# Substitutions in a minibinder against yeast LSM6

The target is LSM6 from Saccharomyces, a subunit of the ring-shaped, RNA-binding LSM complexes. The site spans a helix near its N-terminus, a strand near its C-terminus and neighbouring loops.

Target sequence: MSGKASTEGSVTTEFLSDIIGKTVNVKLASGLLYSGRLESIDGFMNVALSSATEHYESNNNKLLNKFNSDVFLRGTQVMYISEQKI

The starting binder has 70 residues and meets this site with a helix and three strands.

Starting sequence: QSEKEILEKAKKELERIKKEKFPDVPDSELEPIIILKKDKNGNIIAYLIIIKYYKGGFLSDPFYYFFPVN

Predicted starting complex, target first:
Amino acid sequence: MSGKASTEGSVTTEFLSDIIGKTVNVKLASGLLYSGRLESIDGFMNVALSSATEHYESNNNKLLNKFNSDVFLRGTQVMYISEQKI
Amino acid sequence: QSEKEILEKAKKELERIKKEKFPDVPDSELEPIIILKKDKNGNIIAYLIIIKYYKGGFLSDPFYYFFPVN
Repeated sequence: MSGKASTEGSVTTEFLSDIIGKTVNVKLASGLLYSGRLESIDGFMNVALSSATEHYESNNNKLLNKFNSDVFLRGTQVMYISEQKI
Repeated sequence: QSEKEILEKAKKELERIKKEKFPDVPDSELEPIIILKKDKNGNIIAYLIIIKYYKGGFLSDPFYYFFPVN
């Protein structure tokens, strides 16, 4: 196994802390894609985004919603998170 | 390597981890998340697989699997 199994480690902590404050894409299991600034990610992988927009991933990235307040996504809904280009 | 290629590689690693570390946990009780990290040029340099599971209605503490791309 090439990955290191741990509940927490310095490499993992650095990884997560480096992505906070970045603009990210968050793919949900439902097929929805959220884009916004990653404000927080907790130990249950619940995600808070600011300035968030909601799109369908594969449908011309058609805007479904734009949020004026923070959006909270339950960790159970999240499939993957990817940084947008700096 | 493209984001799509790296994501497929991460999904394969996730399946291997499921079989090796969580063989008795059905997929419906397993909560995996993949996070891709990029450098300033947009190249993916690492990914993190985070796995939680339900047992008796309670969500486990997370397990972390780190994979450098290079």

All structures and binding effects here are computed by modelling the interface, not measured. Each design is compared with the baseline, the best binder so far, which is initially the starting sequence. Residues belong to the binder unless assigned to the target.

## Asp39Ser, Ala46Leu, Leu48Phe

Q: Loop residue Asp39 grazes target Ile86. On strand 2, Ala46 grazes target Phe15, and Leu48 rests against target Thr12, Phe15 and Leu16. What do Asp39Ser, Ala46Leu and Leu48Phe do?

A: Predicted affinity decreases, and no reliable pose emerges. Two larger side chains may crowd the target helix.

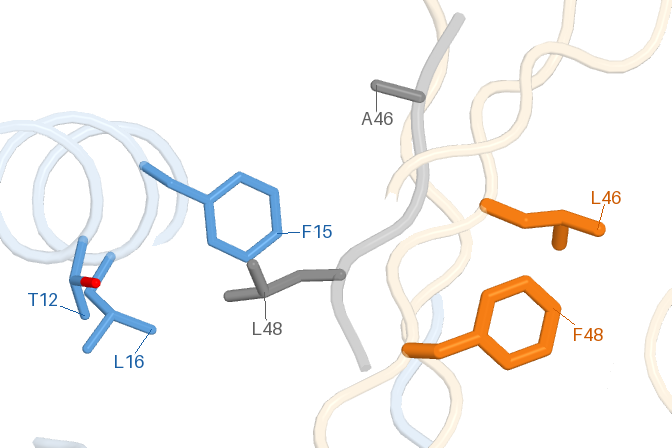
Leu48Phe and Ala46Leu beside target Thr12, Phe15 and Leu16, with old side chains gray, new ones orange and target residues blue. Here and below, any dashes link polar atoms that lie close in one sampled model; the text counts only contacts that most of the models share.

## Ile17Met, Lys37His, Phe66Met

Q: Helix residue Ile17 touches target Met1, Lys37 on strand 1 meets target Phe15 and salt-bridges target Asp18, and Phe66 on strand 3 covers target Val11 and Phe15. How do Ile17Met, Lys37His and Phe66Met fare?

A: The design is a far poorer predicted binder, with an uncertain placement. Histidine, shorter and mostly neutral, probably loses the salt bridge, though its effect is not isolated.

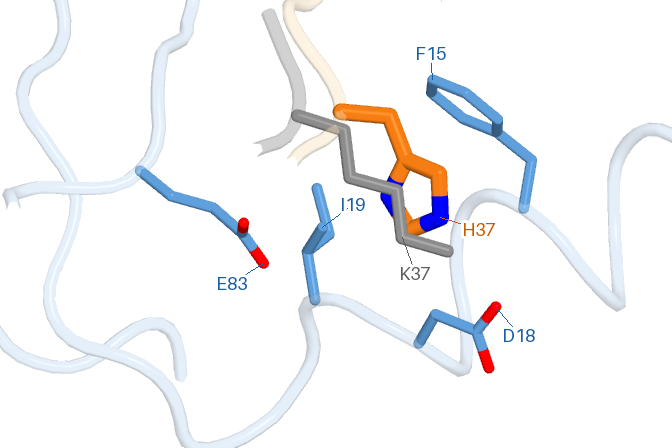
Lys37His with target Phe15, Asp18, Ile19 and Glu83.

## Pro62Thr

Q: Pro62, in strand 3, only brushes target Gly43. Does Pro62Thr matter?

A: It lowers predicted affinity and leaves the pose unsettled. So slight a contact does not explain the loss.

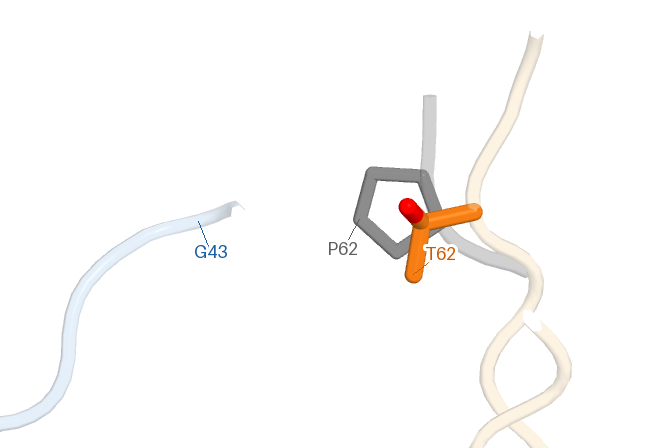
Pro62Thr next to target Gly43.

## Ile34Asn, Ile35Pro, Asn70Gln

Q: On strand 1, Ile34 pairs its backbone with target Met79 and Ile81, while Ile35 lies against target Phe15 and Ile81. Terminal Asn70 has no lasting contact. What follows from Ile34Asn, Ile35Pro and Asn70Gln?

A: Predicted affinity falls sharply, and the complex cannot be modelled reliably. Asparagine and proline both favor strands less than isoleucine does, so the pairing may suffer.

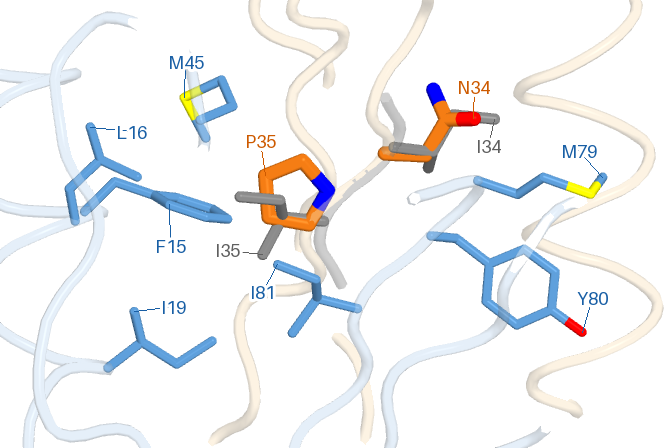
Ile35Pro and Ile34Asn, overlaid on the baseline pose, near target Phe15, Met79 and Ile81.

## Ile35Pro

Q: What does Ile35Pro do alone to the position facing target Phe15 and Ile81?

A: It suffices for a large decrease in predicted affinity, again without a dependable pose. Proline lacks a backbone NH and isoleucine's reach, so it probably distorts the strand and removes hydrophobic packing.

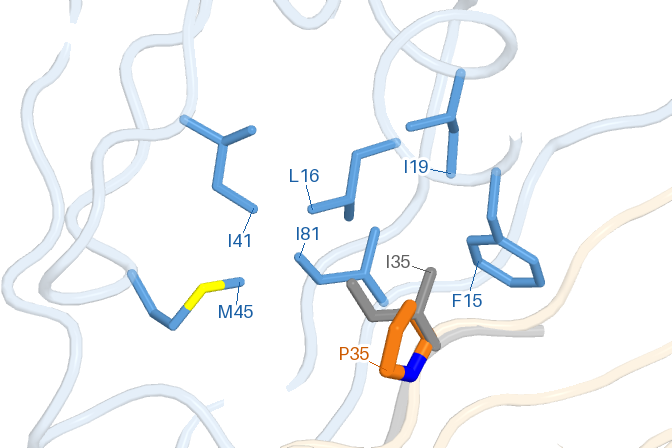
Ile35Pro, overlaid on the baseline pose, near target Phe15, Met45 and Ile81.

## Arg16Glu, Leu48Phe, Tyr65His

Q: Helix residue Arg16 touches target Met1, Leu48 sits on the target helix, and Tyr65 on strand 3 meets target Met1 and Ala5. What about Arg16Glu, Leu48Phe and Tyr65His?

A: A poorer predicted binder results, its position unclear. Both designs containing Leu48Phe lose ground, hinting that the ring fits badly, but neither tests it alone.

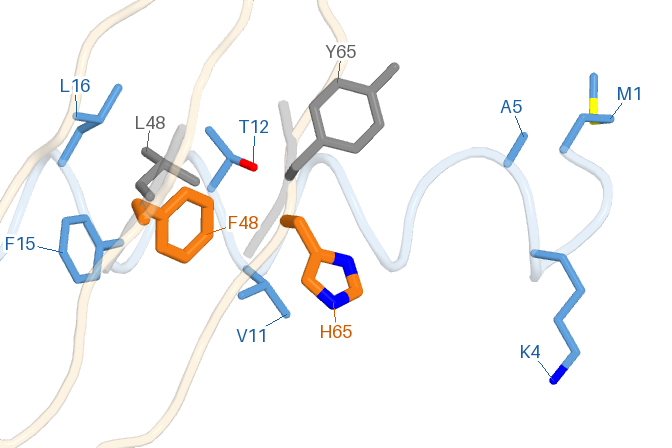
Leu48Phe and Tyr65His with target Met1, Ala5, Thr12, Phe15 and Leu16.

## Pro62Ala, Tyr64Phe, Phe66Ile

Q: Along strand 3, Pro62 brushes target Gly43, Tyr64 pairs its backbone with target Ser6 and touches target Thr7 and Thr12, and Phe66 covers target Val11 and Phe15. What comes of Pro62Ala, Tyr64Phe and Phe66Ile?

A: Predicted affinity decreases, with no trustworthy pose to inspect. Isoleucine may cover the helix less well than a ring, although any of the three could be responsible.

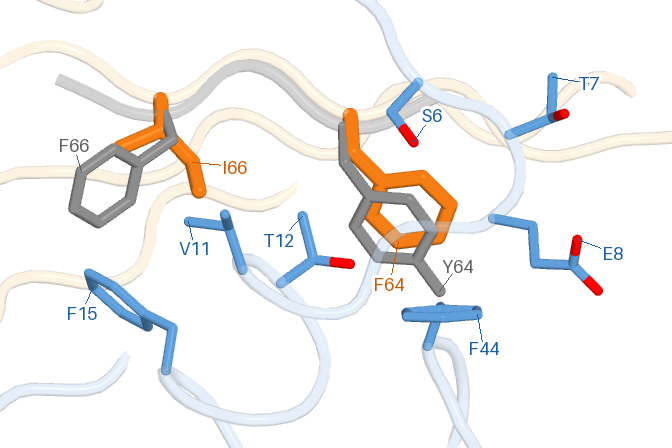
Tyr64Phe and Phe66Ile beside target Ser6, Val11, Thr12 and Phe15.

## Ile35Tyr, Asp39Tyr, Pro62His

Q: Ile35 contacts target Phe15 and Ile81, while Asp39 and Pro62 skim target Ile86 and Gly43, respectively. How does the binder respond to Ile35Tyr, Asp39Tyr and Pro62His?

A: It becomes a much poorer predicted binder and cannot be placed with confidence. A bulky, polar-tipped ring at hydrophobic position 35 is a plausible cause.

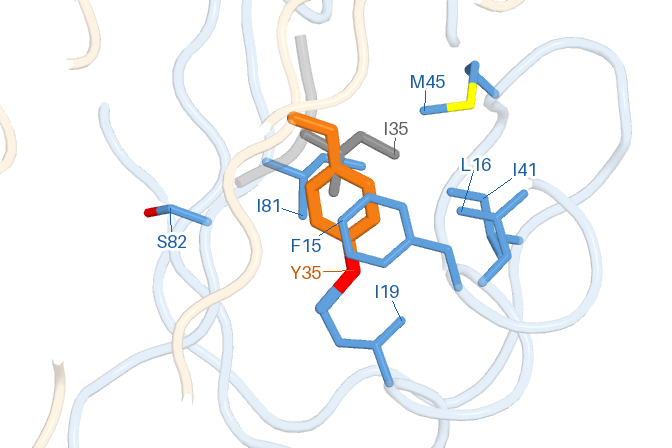
Ile35Tyr among target Phe15, Ile19 and Ile81.

## Lys37Tyr, Lys52Leu, Leu59Thr

Q: Lys37 salt-bridges target Asp18. Lys52 on strand 2 and Leu59 on strand 3 lean on target Phe44, whose backbone also takes a hydrogen bond from Lys52. What happens with Lys37Tyr, Lys52Leu and Leu59Thr?

A: Predicted affinity drops steeply, and the pose is unresolved. Tyrosine cannot form the salt bridge, nor leucine's side chain the hydrogen bond, so several losses may add up.

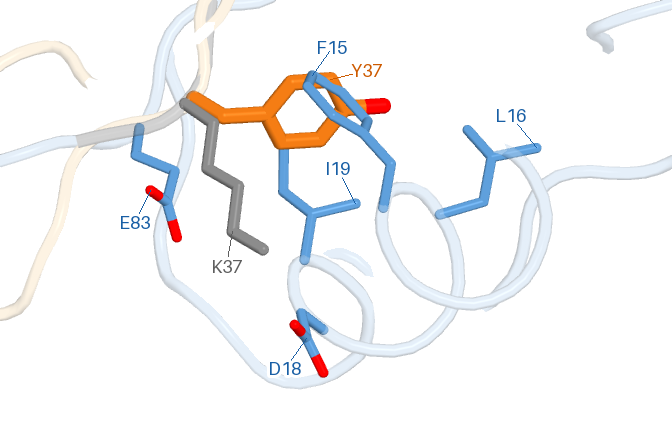
Lys37Tyr, overlaid on the baseline pose, near target Phe15, Asp18 and Glu83.

## Lys52Arg

Q: Lys52 touches target Phe44 and hydrogen-bonds to its backbone. What does Lys52Arg change?

A: Predicted affinity is about the same, so the starting sequence remains the baseline. Arg52 bonds to the backbones of target Phe44 and Gly75 and lies against target Met45. Tyr64 loses its backbone bond to target Ser6, perhaps offsetting the gain.

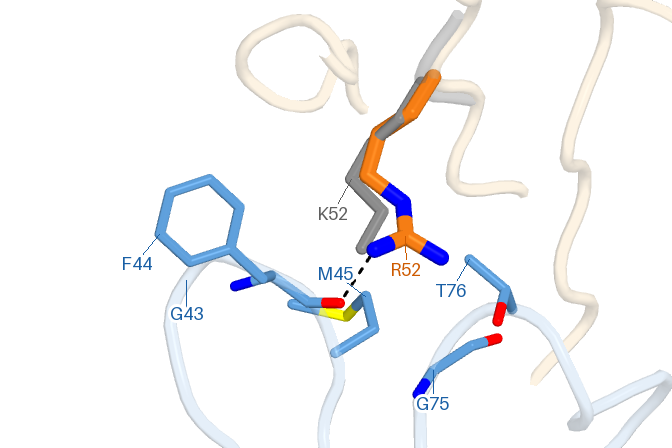
Lys52Arg with target Phe44, Met45 and Gly75.

## Glu31Pro, Lys38Arg, Lys52Arg

Q: Loop residue Glu31 touches target Thr76, Lys38 on strand 1 contacts and hydrogen-bonds with target Glu83, and Lys52 engages target Phe44. What do Glu31Pro, Lys38Arg and Lys52Arg do together?

A: Predicted affinity increases greatly, and all three enter the baseline. Pro31 has no stable target contact. Arg38 keeps the bonds to target Glu83 and adds packing against target Lys85, despite their like charges. Arg52 again reaches target Phe44, Met45 and Gly75.

Since Lys52Arg alone is neutral, the gain seems to need at least one of its companions. Proline may stiffen the approach to strand 1, and Arg38 may extend the packing at its far end.

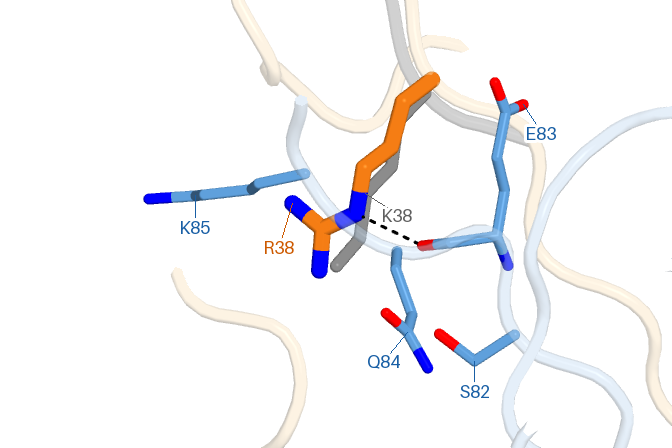
Lys38Arg alongside target Ser82, Glu83, Gln84 and Lys85.

## Glu3Asn

Q: From the helix, Glu3 hydrogen-bonds to target Ser82. What is the effect of Glu3Asn?

A: The design is a far poorer predicted binder and lacks a reliable pose. Shorter, uncharged asparagine probably cannot maintain this link beside the paired strands.

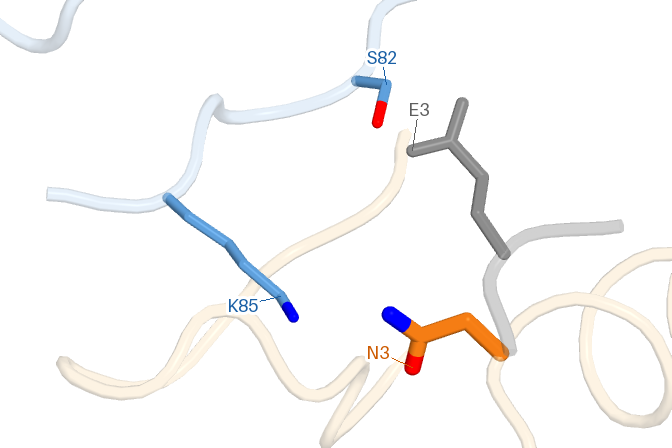
Glu3Asn, overlaid on the baseline pose, near target Ser82 and Lys85.

## Ile35Tyr

Q: Ile35 still rests against target Phe15 and Ile81. How does Ile35Tyr fare by itself?

A: There is a large decrease in predicted affinity. Tyr35 keeps both partners, adds target Ile19 and hydrogen-bonds to target Glu83. However, Lys37 gives up packing against target Asp18, salt-bridges target Glu83 and approaches the positive target Lys22. Ala46 loses target Phe15, and Leu48 loses target Thr12. The ring seems to gain its contacts by disturbing its neighbours' fit.

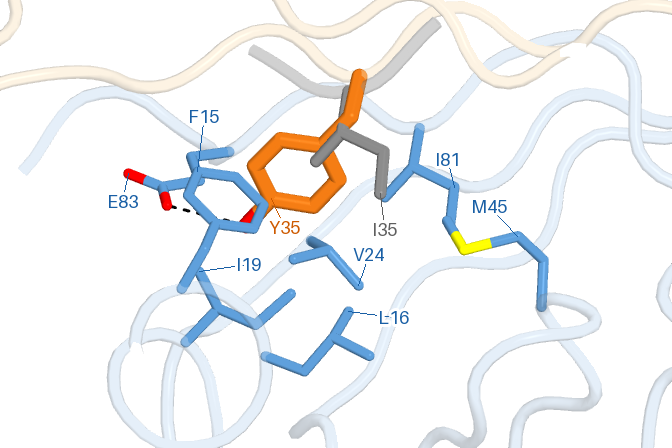
Ile35Tyr with target Phe15, Ile19, Ile81 and Glu83.

## Leu48Ala

Q: Leu48 spans target Thr12, Phe15 and Leu16. What follows from Leu48Ala?

A: Predicted affinity decreases. Ala48 reaches only target Phe15, Ala46 loses that same ring, and Ile50 and Arg52 both part from target Met45. Leucine's bulk probably helps seat all of strand 2.

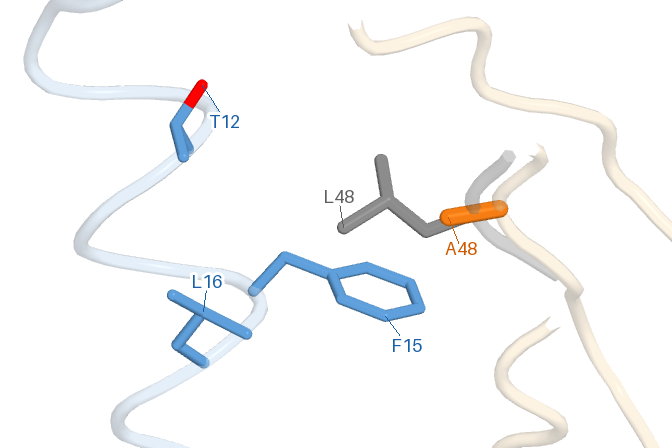
Leu48Ala facing target Thr12, Phe15 and Leu16.

## Phe66Tyr

Q: Phe66 covers target Val11 and Phe15. Does the hydroxyl added by Phe66Tyr make a difference?

A: Predicted affinity hardly moves, and the baseline keeps phenylalanine. Tyr66 covers the same residues, suggesting that the ring is what matters. Contacts from Leu48, Tyr64 and Phe67 to target Thr12, Ser6 and Gly3, respectively, lapse at no evident cost.

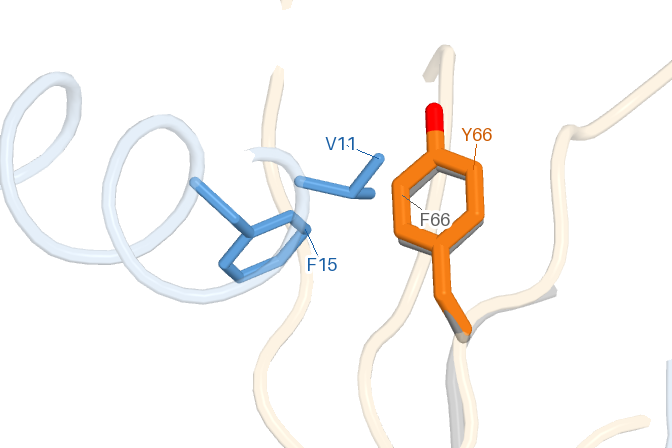
Phe66Tyr beside target Val11 and Phe15.

## Pro62Thr on the Pro31, Arg38, Arg52 baseline

Q: Pro62 now lightly touches target Ser6 and Gly43. What does Pro62Thr do in this setting?

A: It gives a better predicted binder and joins the baseline. Thr62 only brushes target Gly43, but Leu59 regains the packing against target Phe44 seen in the starting binder. Threonine may let strand 3 settle once the rest of the interface is secure. The contacts do not establish why the same substitution hurts the starting sequence.

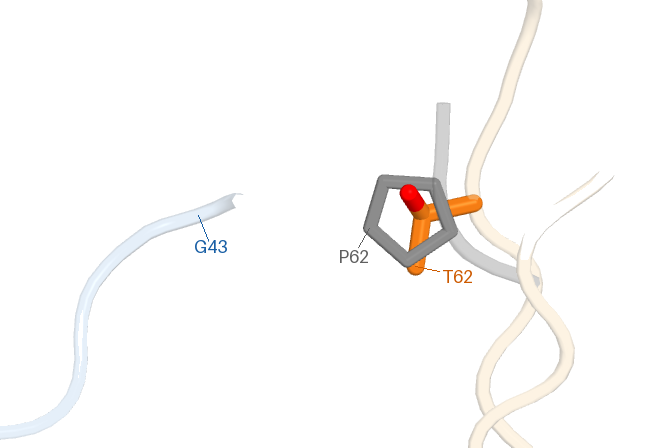
Pro62Thr near target Gly43.

## Ile35Ser, Lys37His, Leu59Met

Q: Ile35 meets target Phe15 and Ile81, Lys37 meets target Phe15 and Asp18, and Leu59 meets target Phe44. What results from Ile35Ser, Lys37His and Leu59Met?

A: Predicted affinity decreases sharply, with no clear pose, and the baseline stands. Small, polar serine probably leaves hydrophobic surface uncovered, while histidine may break the salt bridge to target Asp18. Their shares cannot be separated from that of Leu59Met.

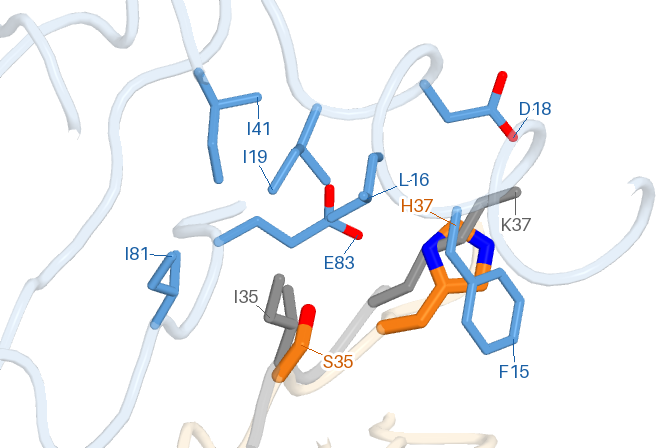
Lys37His and Ile35Ser with target Phe15, Asp18 and Ile81.

## What LSM6 wants from a binder

The best design carries Glu31Pro, Lys38Arg, Lys52Arg and Pro62Thr. It is a far better predicted binder than the starting sequence, with a confidently modelled interface.

Final sequence: QSEKEILEKAKKELERIKKEKFPDVPDSELPPIIILKRDKNGNIIAYLIIIRYYKGGFLSDTFYYFFPVN

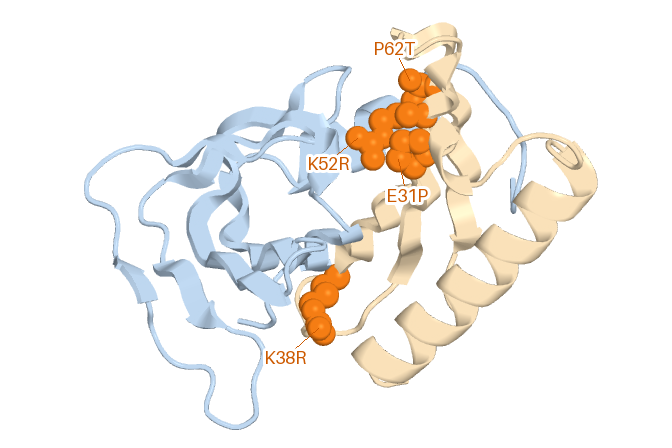
The final complex, with the target pale blue, the binder pale orange and the substituted side chains as orange spheres.

The predictions favor a regular strand whose backbone, at binder positions 34 to 38, bonds with target Met79, Ile81 and Glu83. Beside it, Ile35, Ala46, Leu48 and Phe66 surround target Phe15. Isoleucine is preferred at 35, leucine at 48, and either phenylalanine or tyrosine serves at 66. Ile33 and Ile50 cover target Met45, and Leu59 covers target Phe44.

Around this core, the favored design has long, charged side chains: Glu3 to target Ser82, Lys37 to target Asp18, Arg38 along target Glu83 and Lys85, and Arg52 to the backbones of target Phe44 and Gly75. Pro31 and the two arginines are favored as a set, and Thr62 only with that set in place.

The predictions most directly argue against proline or tyrosine at 35, alanine at 48 and asparagine at 3. Replacing Lys37 or enlarging Leu48 also looks unfavorable, though that evidence comes only from combined substitutions.